Side-chain requirements for a nanobody against a HEAT repeat protein

The site considered here, on a HEAT repeat protein from Nocardiopsaceae, poses a problem of mixed chemistry. Its helices and adjoining loops present aromatic and aliphatic side chains among charged and polar groups, so a binder must cover nonpolar surface while compensating any polar atoms that it shields from water. The binder is a nanobody, and each trial mutates the best design so far, called the parent. All structures and effects described come from computation and its scoring of the interface, and none from experiment.

Target sequence: MRYEEPERFEREDLARAQMSGDAGEVCSVLIGLVFHDGDWKWLQDTCLGLMDHDAGEVRTCAVTGMGHIARMYGNIEKDVVTHALERMRMDSKTAGAAENALEDIHIFSS

Starting nanobody: QVQLQESGGGLVQPGGSLRLSCAASGTIIGESGLGWYRQAPGKERELVASITINGRTRYAESVEGRFTISRDNVKNTLYLQMNSLKPEDTAMYYCRDLRYDSWGQGTQVTVSS

Predicted structure:
Amino acid sequence: MRYEEPERFEREDLARAQMSGDAGEVCSVLIGLVFHDGDWKWLQDTCLGLMDHDAGEVRTCAVTGMGHIARMYGNIEKDVVTHALERMRMDSKTAGAAENALEDIHIFSS
Amino acid sequence: QVQLQESGGGLVQPGGSLRLSCAASGTIIGESGLGWYRQAPGKERELVASITINGRTRYAESVEGRFTISRDNVKNTLYLQMNSLKPEDTAMYYCRDLRYDSWGQGTQVTVSS
């Protein structure tokens, strides 16, 4: 019996997933990148862009990813990100995730 | 699967020191954000200290200057050095892997005169 590490994705994988239109694939790749890419600024900007995605599932995972960035790096552009997350609280599909992400930012980022 | 095991708790007098350890398996601690939390009787679990992938540390205001979080990537172990302990520091202490949201079982720290 073996334990497997989460799949490591490259940024090109996200671009391909977005072109495919498969919301589940976009989310899997995005979260994998949040865990493994290492560039908090690029990750933040990528999540911000995906918060405007047509699919609620993608918007929700982008919001969740923002909280993880705060947990893992402690860096985020607080004013920009908080403004975006407050907007996402107005969307019933993302409101719960947005509240969780705002709490993560409060606790883990400066 | 991530497994975390705390140790190093015990009974200590006010002003004393303890060093907590959190041995990890199933994760590489150098590749995750990590935290120490504590829970006193009748209170909610609170973050005491955290360390990011890049080594940036943060502390609760109540422990800043007295506690130091660190890690040893060779031993895959997270530490909390606790100095100048006060009765208010009495709690069960837990380590947490923030990437996988995994918790240890806890180690008791008791500070009494």

Numbering is sequential along each chain and follows no antibody scheme. At the start, T52 and I53 in the binder's CDR2 rest against target M72 and Y73, while binder L47, R58 and L98 gather around target F108. Binder E31 and D101 form salt bridges with target R8 and R71, respectively.

Trial 1 mutates S to R at position 50 in CDR2, and predicted affinity falls. The serine only grazes target F108, and the arginine variant cannot be placed reliably on the target. A long, charged side chain probably fits poorly beside this ring.

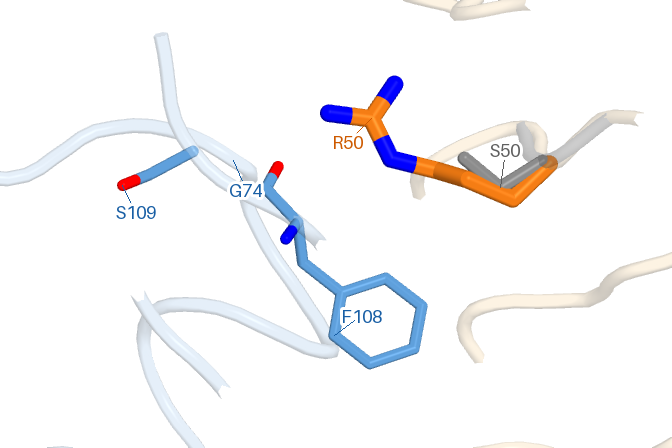
S to R at position 50, laid onto the parent's pose near target G74, F108 and S109, with the old side chain gray, the new one orange and target residues blue. In every panel, a dashed line is a polar contact in that particular model; only those that persist from model to model count as bonds in the text.

Trial 2 combines R to S at position 56 with R to I at position 58, both in CDR2, and is predicted to bind worse. In the parent, R56 brushes target Y73 and N75, while R58 lies along target F108 to S110 and hydrogen bonds to the S109 backbone. The variant has no dependable pose. Isoleucine cannot supply that side-chain bond, although either mutation could be responsible.

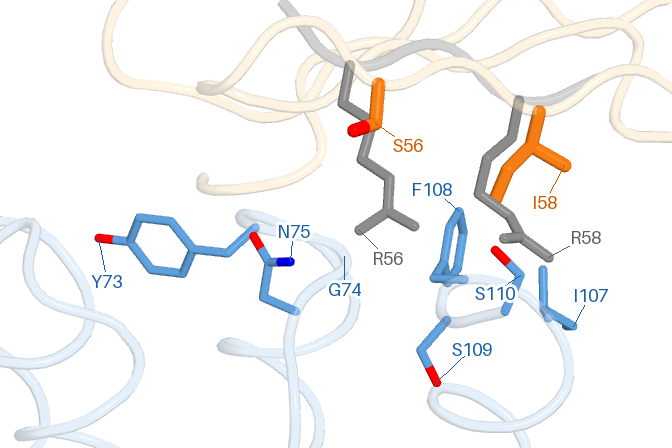
R to S at position 56 and R to I at position 58, with target Y73 to N75 and I107 to S110.

In trial 3, R to K at position 58 and R to T at position 99 in CDR3 are together expected to enhance affinity. K58 hydrogen bonds to the backbone of target H106 as well as S109, despite the like charge of target K78 nearby. T99 gives up the arginine's packing against target F35 and M72 and only skims R71. The nanobody also shifts, so that its S50 bonds to the backbone of target I107, its T52 reaches target F108, and its R96 escapes the like charge of target R71. Binder L47 loses contact with target F108, and binder I53 loses its backbone bond to target M72. Neither mutation can be credited alone, and both are carried forward.

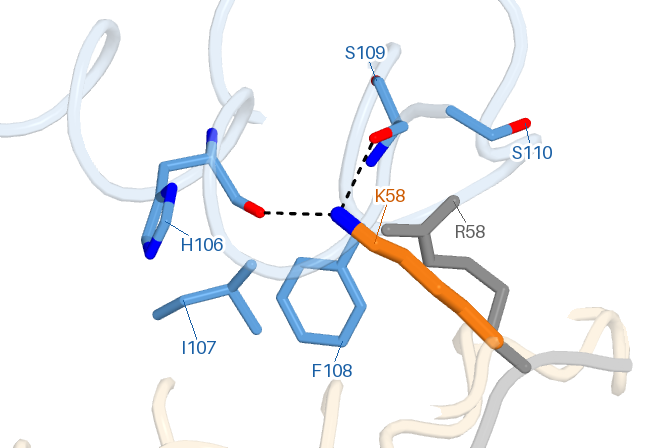
R to K at position 58, with target H106 to S110.

Trial 4 changes S to L at position 50, and predicted affinity decreases sharply. The parent's serine now packs against target I107 and F108 besides bonding to the I107 backbone. Leucine adds bulk and removes the hydroxyl, which may be why no reliable pose emerges despite the nonpolar neighbors.

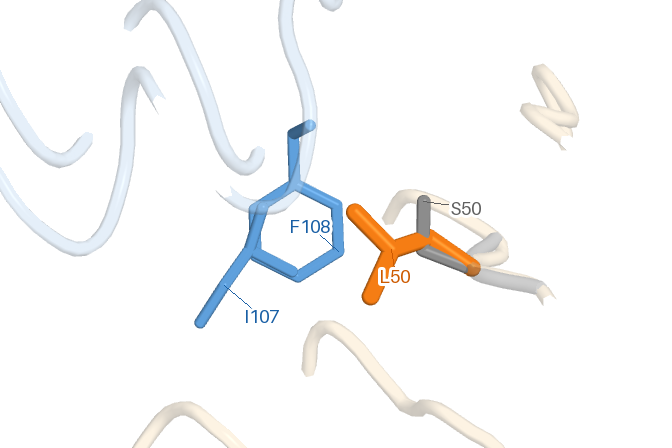
S to L at position 50, laid onto the parent's pose beside target I107 and F108.

Trial 5, with R to K at position 56 and L to N at position 98 in CDR3, is far inferior by the score. In the parent, R56 contacts target G74 and bonds to its backbone, and L98 covers target I107 and F108. The variant's placement is uncertain. A polar amide plausibly suits that hydrophobic pair poorly, but this trial cannot separate the two mutations.

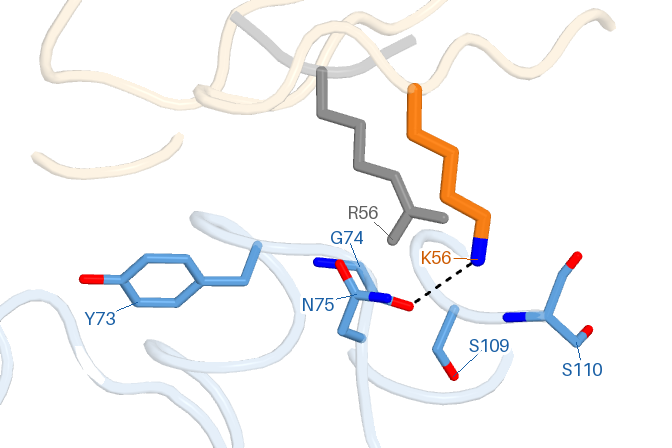
R to K at position 56, with target Y73, G74 and N75.

Trial 6 pairs N to Y at position 54 in CDR2 with R to N at position 96 in CDR3, and is predicted to bind much worse. The parent's N54 packs against target M72 and hydrogen bonds to its backbone, while R96 forms a salt bridge with target E103. The variant finds no settled pose, perhaps because the ring crowds the site, the charge pair is lost, or both.

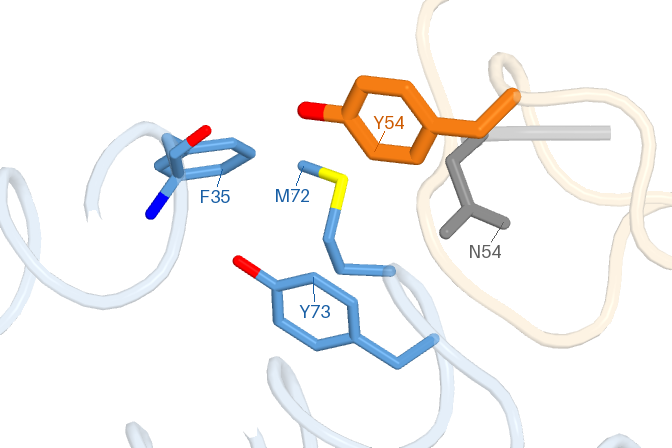
N to Y at position 54, laid onto the parent's pose near target F35, M72 and Y73.

With T to R at position 52 and L to R at position 98 in trial 7, predicted affinity falls steeply. Both parent residues lean on target F108, with T52 also meeting target R71 and L98 meeting target I107. No trustworthy complex is obtained. Two large cations are probably ill suited to a nonpolar patch already bordered by an arginine.

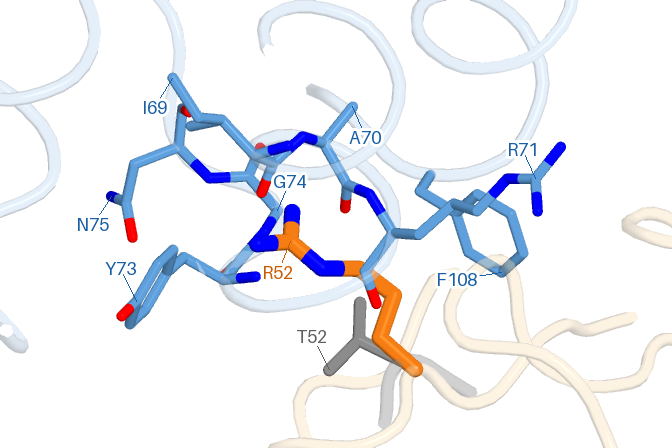
T to R at position 52, laid onto the parent's pose near target R71, Y73 and F108.

Trial 8 mutates G to W at position 33 in CDR1, which is expected to reduce affinity greatly. The glycine makes marginal contact with target F108, and the tryptophan variant cannot be positioned with confidence. The indole is probably too large for the available space.

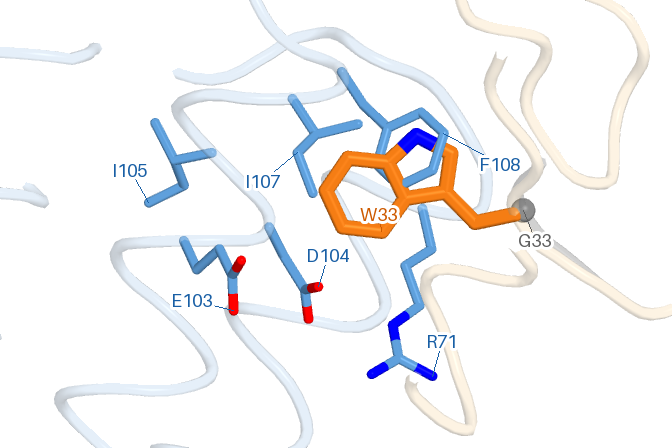
G to W at position 33, laid onto the parent's pose near target R71, D104, I107 and F108.

Trial 9 makes R to K at position 56 alone, and predicted affinity rises. Lysine still rests on target G74 but lacks the arginine's hydrogen bond, so the contacts do not explain the gain. K56 is retained, and its result points to the mutation at position 98 as the likely liability in trial 5.

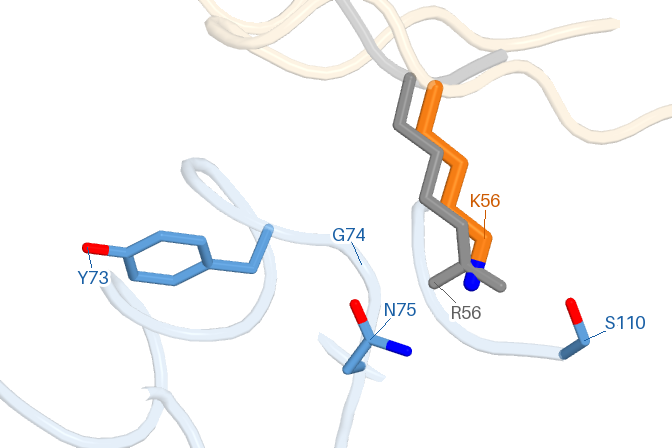
R to K at position 56, with target Y73, G74, N75 and S110.

Trial 10 changes G to A at position 33, and predicted affinity increases greatly. Where glycine scarcely reaches target F108, alanine packs against both F108 and R71. Its methyl group appears to fill a small hollow between these target side chains. A33 joins the parent.

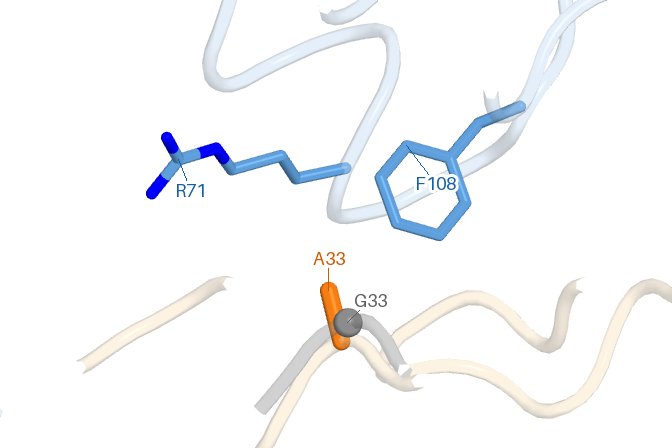
G to A at position 33, with target R71 and F108.

Trial 11, T to Y at position 52, is markedly inferior by the score. The threonine sits among target R71, Y73 and F108 and bonds to the M72 backbone. Tyrosine extends the packing to target M72 and G74 and bonds to the F108 backbone instead, but the nanobody moves. Binder A33 and I53 gain contacts with target M72, as does binder L47 with target F108, yet A33 leaves target R71 and F108, and binder S50 loses its bond to target I107. The ring's wider reach seems to come at the expense of its neighbors' fit.

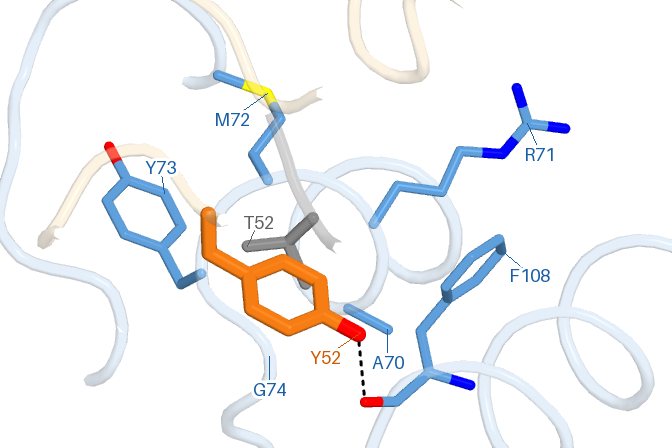
T to Y at position 52, with target A70 to G74 and F108.

In trial 12, E to L at position 31 in CDR1 is expected to reduce affinity substantially. In this parent the glutamate only brushes target Y3, whereas leucine packs against Y3 and F35, and binder I53 also gains contact with target F35. These added contacts do not account for the decline.

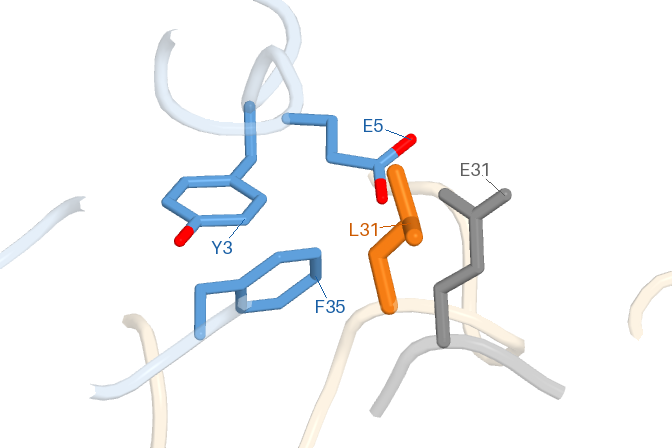
E to L at position 31, with target Y3, E5 and F35.

Trial 13 combines T to K at position 52 with I to V at position 53, and predicted affinity decreases greatly. Alongside the contacts of T52, the parent's I53 packs against target R71 and M72 and shares a backbone hydrogen bond with R71. The variant has no well-defined pose. Lysine may be too long for the threonine's niche, though the shorter valine may also contribute.

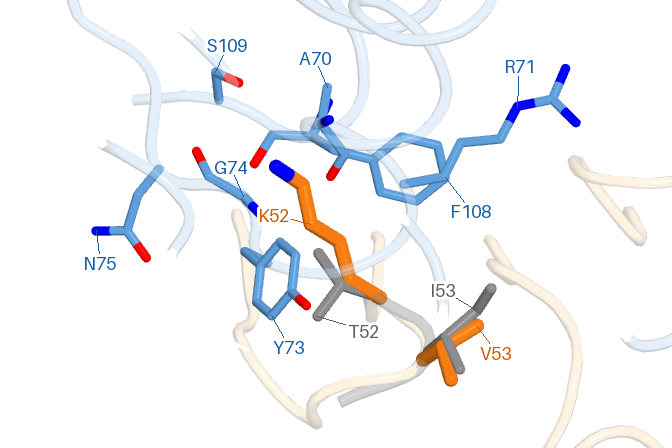
T to K at position 52 and I to V at position 53, laid onto the parent's pose near target R71, Y73 and F108.

Trial 14 makes L to N at position 98 alone, and the variant is predicted to bind far worse. The leucine covers target I107 and F108 while its backbone bonds to target R71, and with asparagine the binding mode becomes uncertain. Since the two residues are similar in size, lost hydrophobic character is the likely cause, in agreement with trial 5.

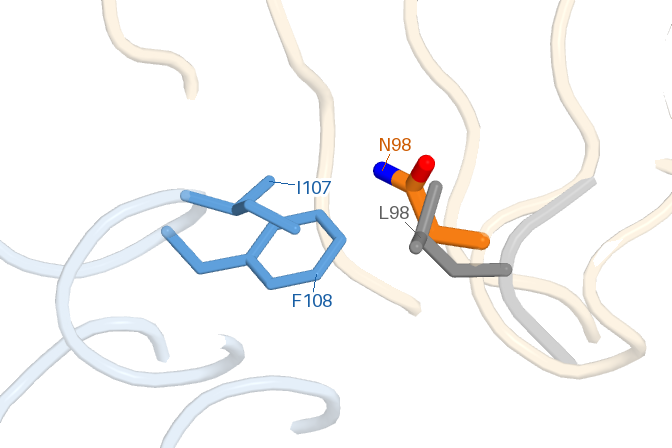
L to N at position 98, laid onto the parent's pose beside target I107 and F108.

Trial 15 mutates T to E at position 52, and predicted affinity falls sharply. The threonine's seat among target R71, Y73 and F108 gives way to no reliable arrangement, although glutamate could in principle pair with R71. Every larger residue tried here fares badly, alone or in combination, which suggests a limit of size and shape more than of charge.

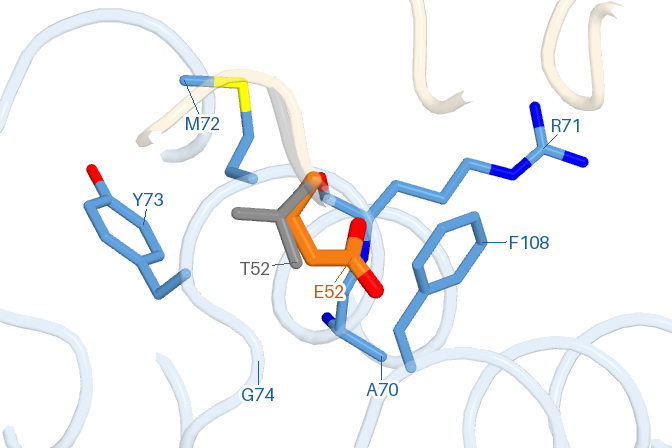
T to E at position 52, laid onto the parent's pose near target R71, M72, Y73 and F108.

Trial 16, with L to V at position 98 and Y to N at position 100 in CDR3, is superior by the score. Valine preserves the packing against target I107 and F108, though the backbone bond to target R71 disappears. Y100 only grazes target R2, and N100 has no persistent partner. The contacts do not reveal which mutation helps, but a smaller hydrophobic residue is evidently tolerated at position 98. Both are kept.

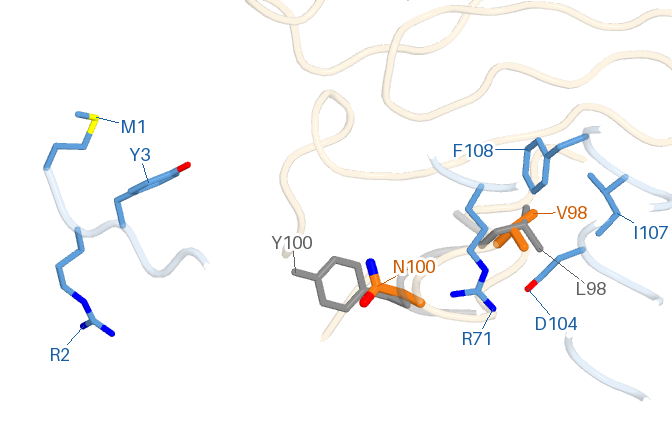
L to V at position 98 and Y to N at position 100, with target R2, R71, I107 and F108.

Trial 17 changes A to V at position 33, which is expected to reduce affinity severely. Alanine fits against target R71 and F108, whereas the valine variant cannot be placed with any assurance. The hollow apparently accepts a methyl group but not a branched side chain, and the parent stands.

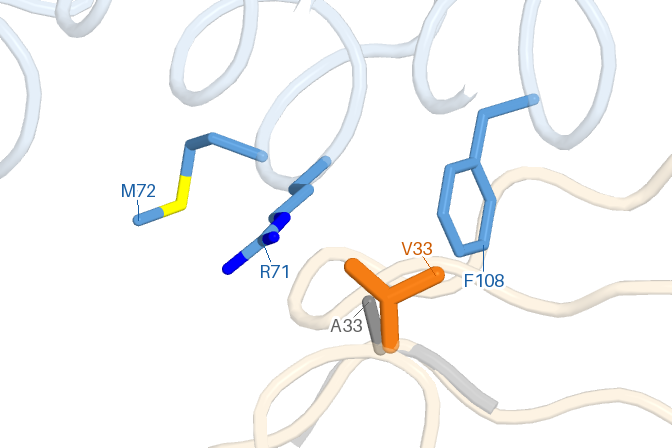
A to V at position 33, laid onto the parent's pose near target R71, M72 and F108.

The best design is therefore that of trial 16, which carries A33, K56, K58, V98, T99 and N100. It is predicted to bind far better than the starting nanobody, and its interface is modelled with confidence.

Final nanobody: QVQLQESGGGLVQPGGSLRLSCAASGTIIGESALGWYRQAPGKERELVASITINGKTKYAESVEGRFTISRDNVKNTLYLQMNSLKPEDTAMYYCRDVTNDSWGQGTQVTVSS

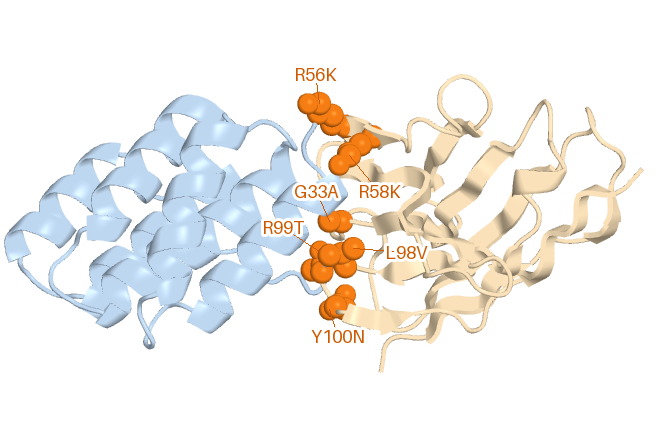
The whole final complex, with the target pale blue, the binder pale orange and the side chains that differ from the start as orange spheres.

The predictions favor a binder that surrounds target I107 and F108 with compact side chains: alanine at position 33, serine at 50, threonine at 52 and an aliphatic residue such as valine at 98, supported by framework L47. They also favor hydrogen bonds to the target's backbone, made by binder residues 52 to 54 at target R71 and M72, and by binder S50 and K58 at target H106, I107 and S109. Lysine is preferred to arginine at position 56, and binder R96 pairs with target E103, although positions 58 and 96 are never varied alone. The changes to avoid are larger residues at 50 and 52, side chains bulkier than alanine at 33, polar residues at 98 and leucine in place of glutamate at 31. On this surface, added contact does not by itself raise predicted affinity, and a close fit appears to matter more.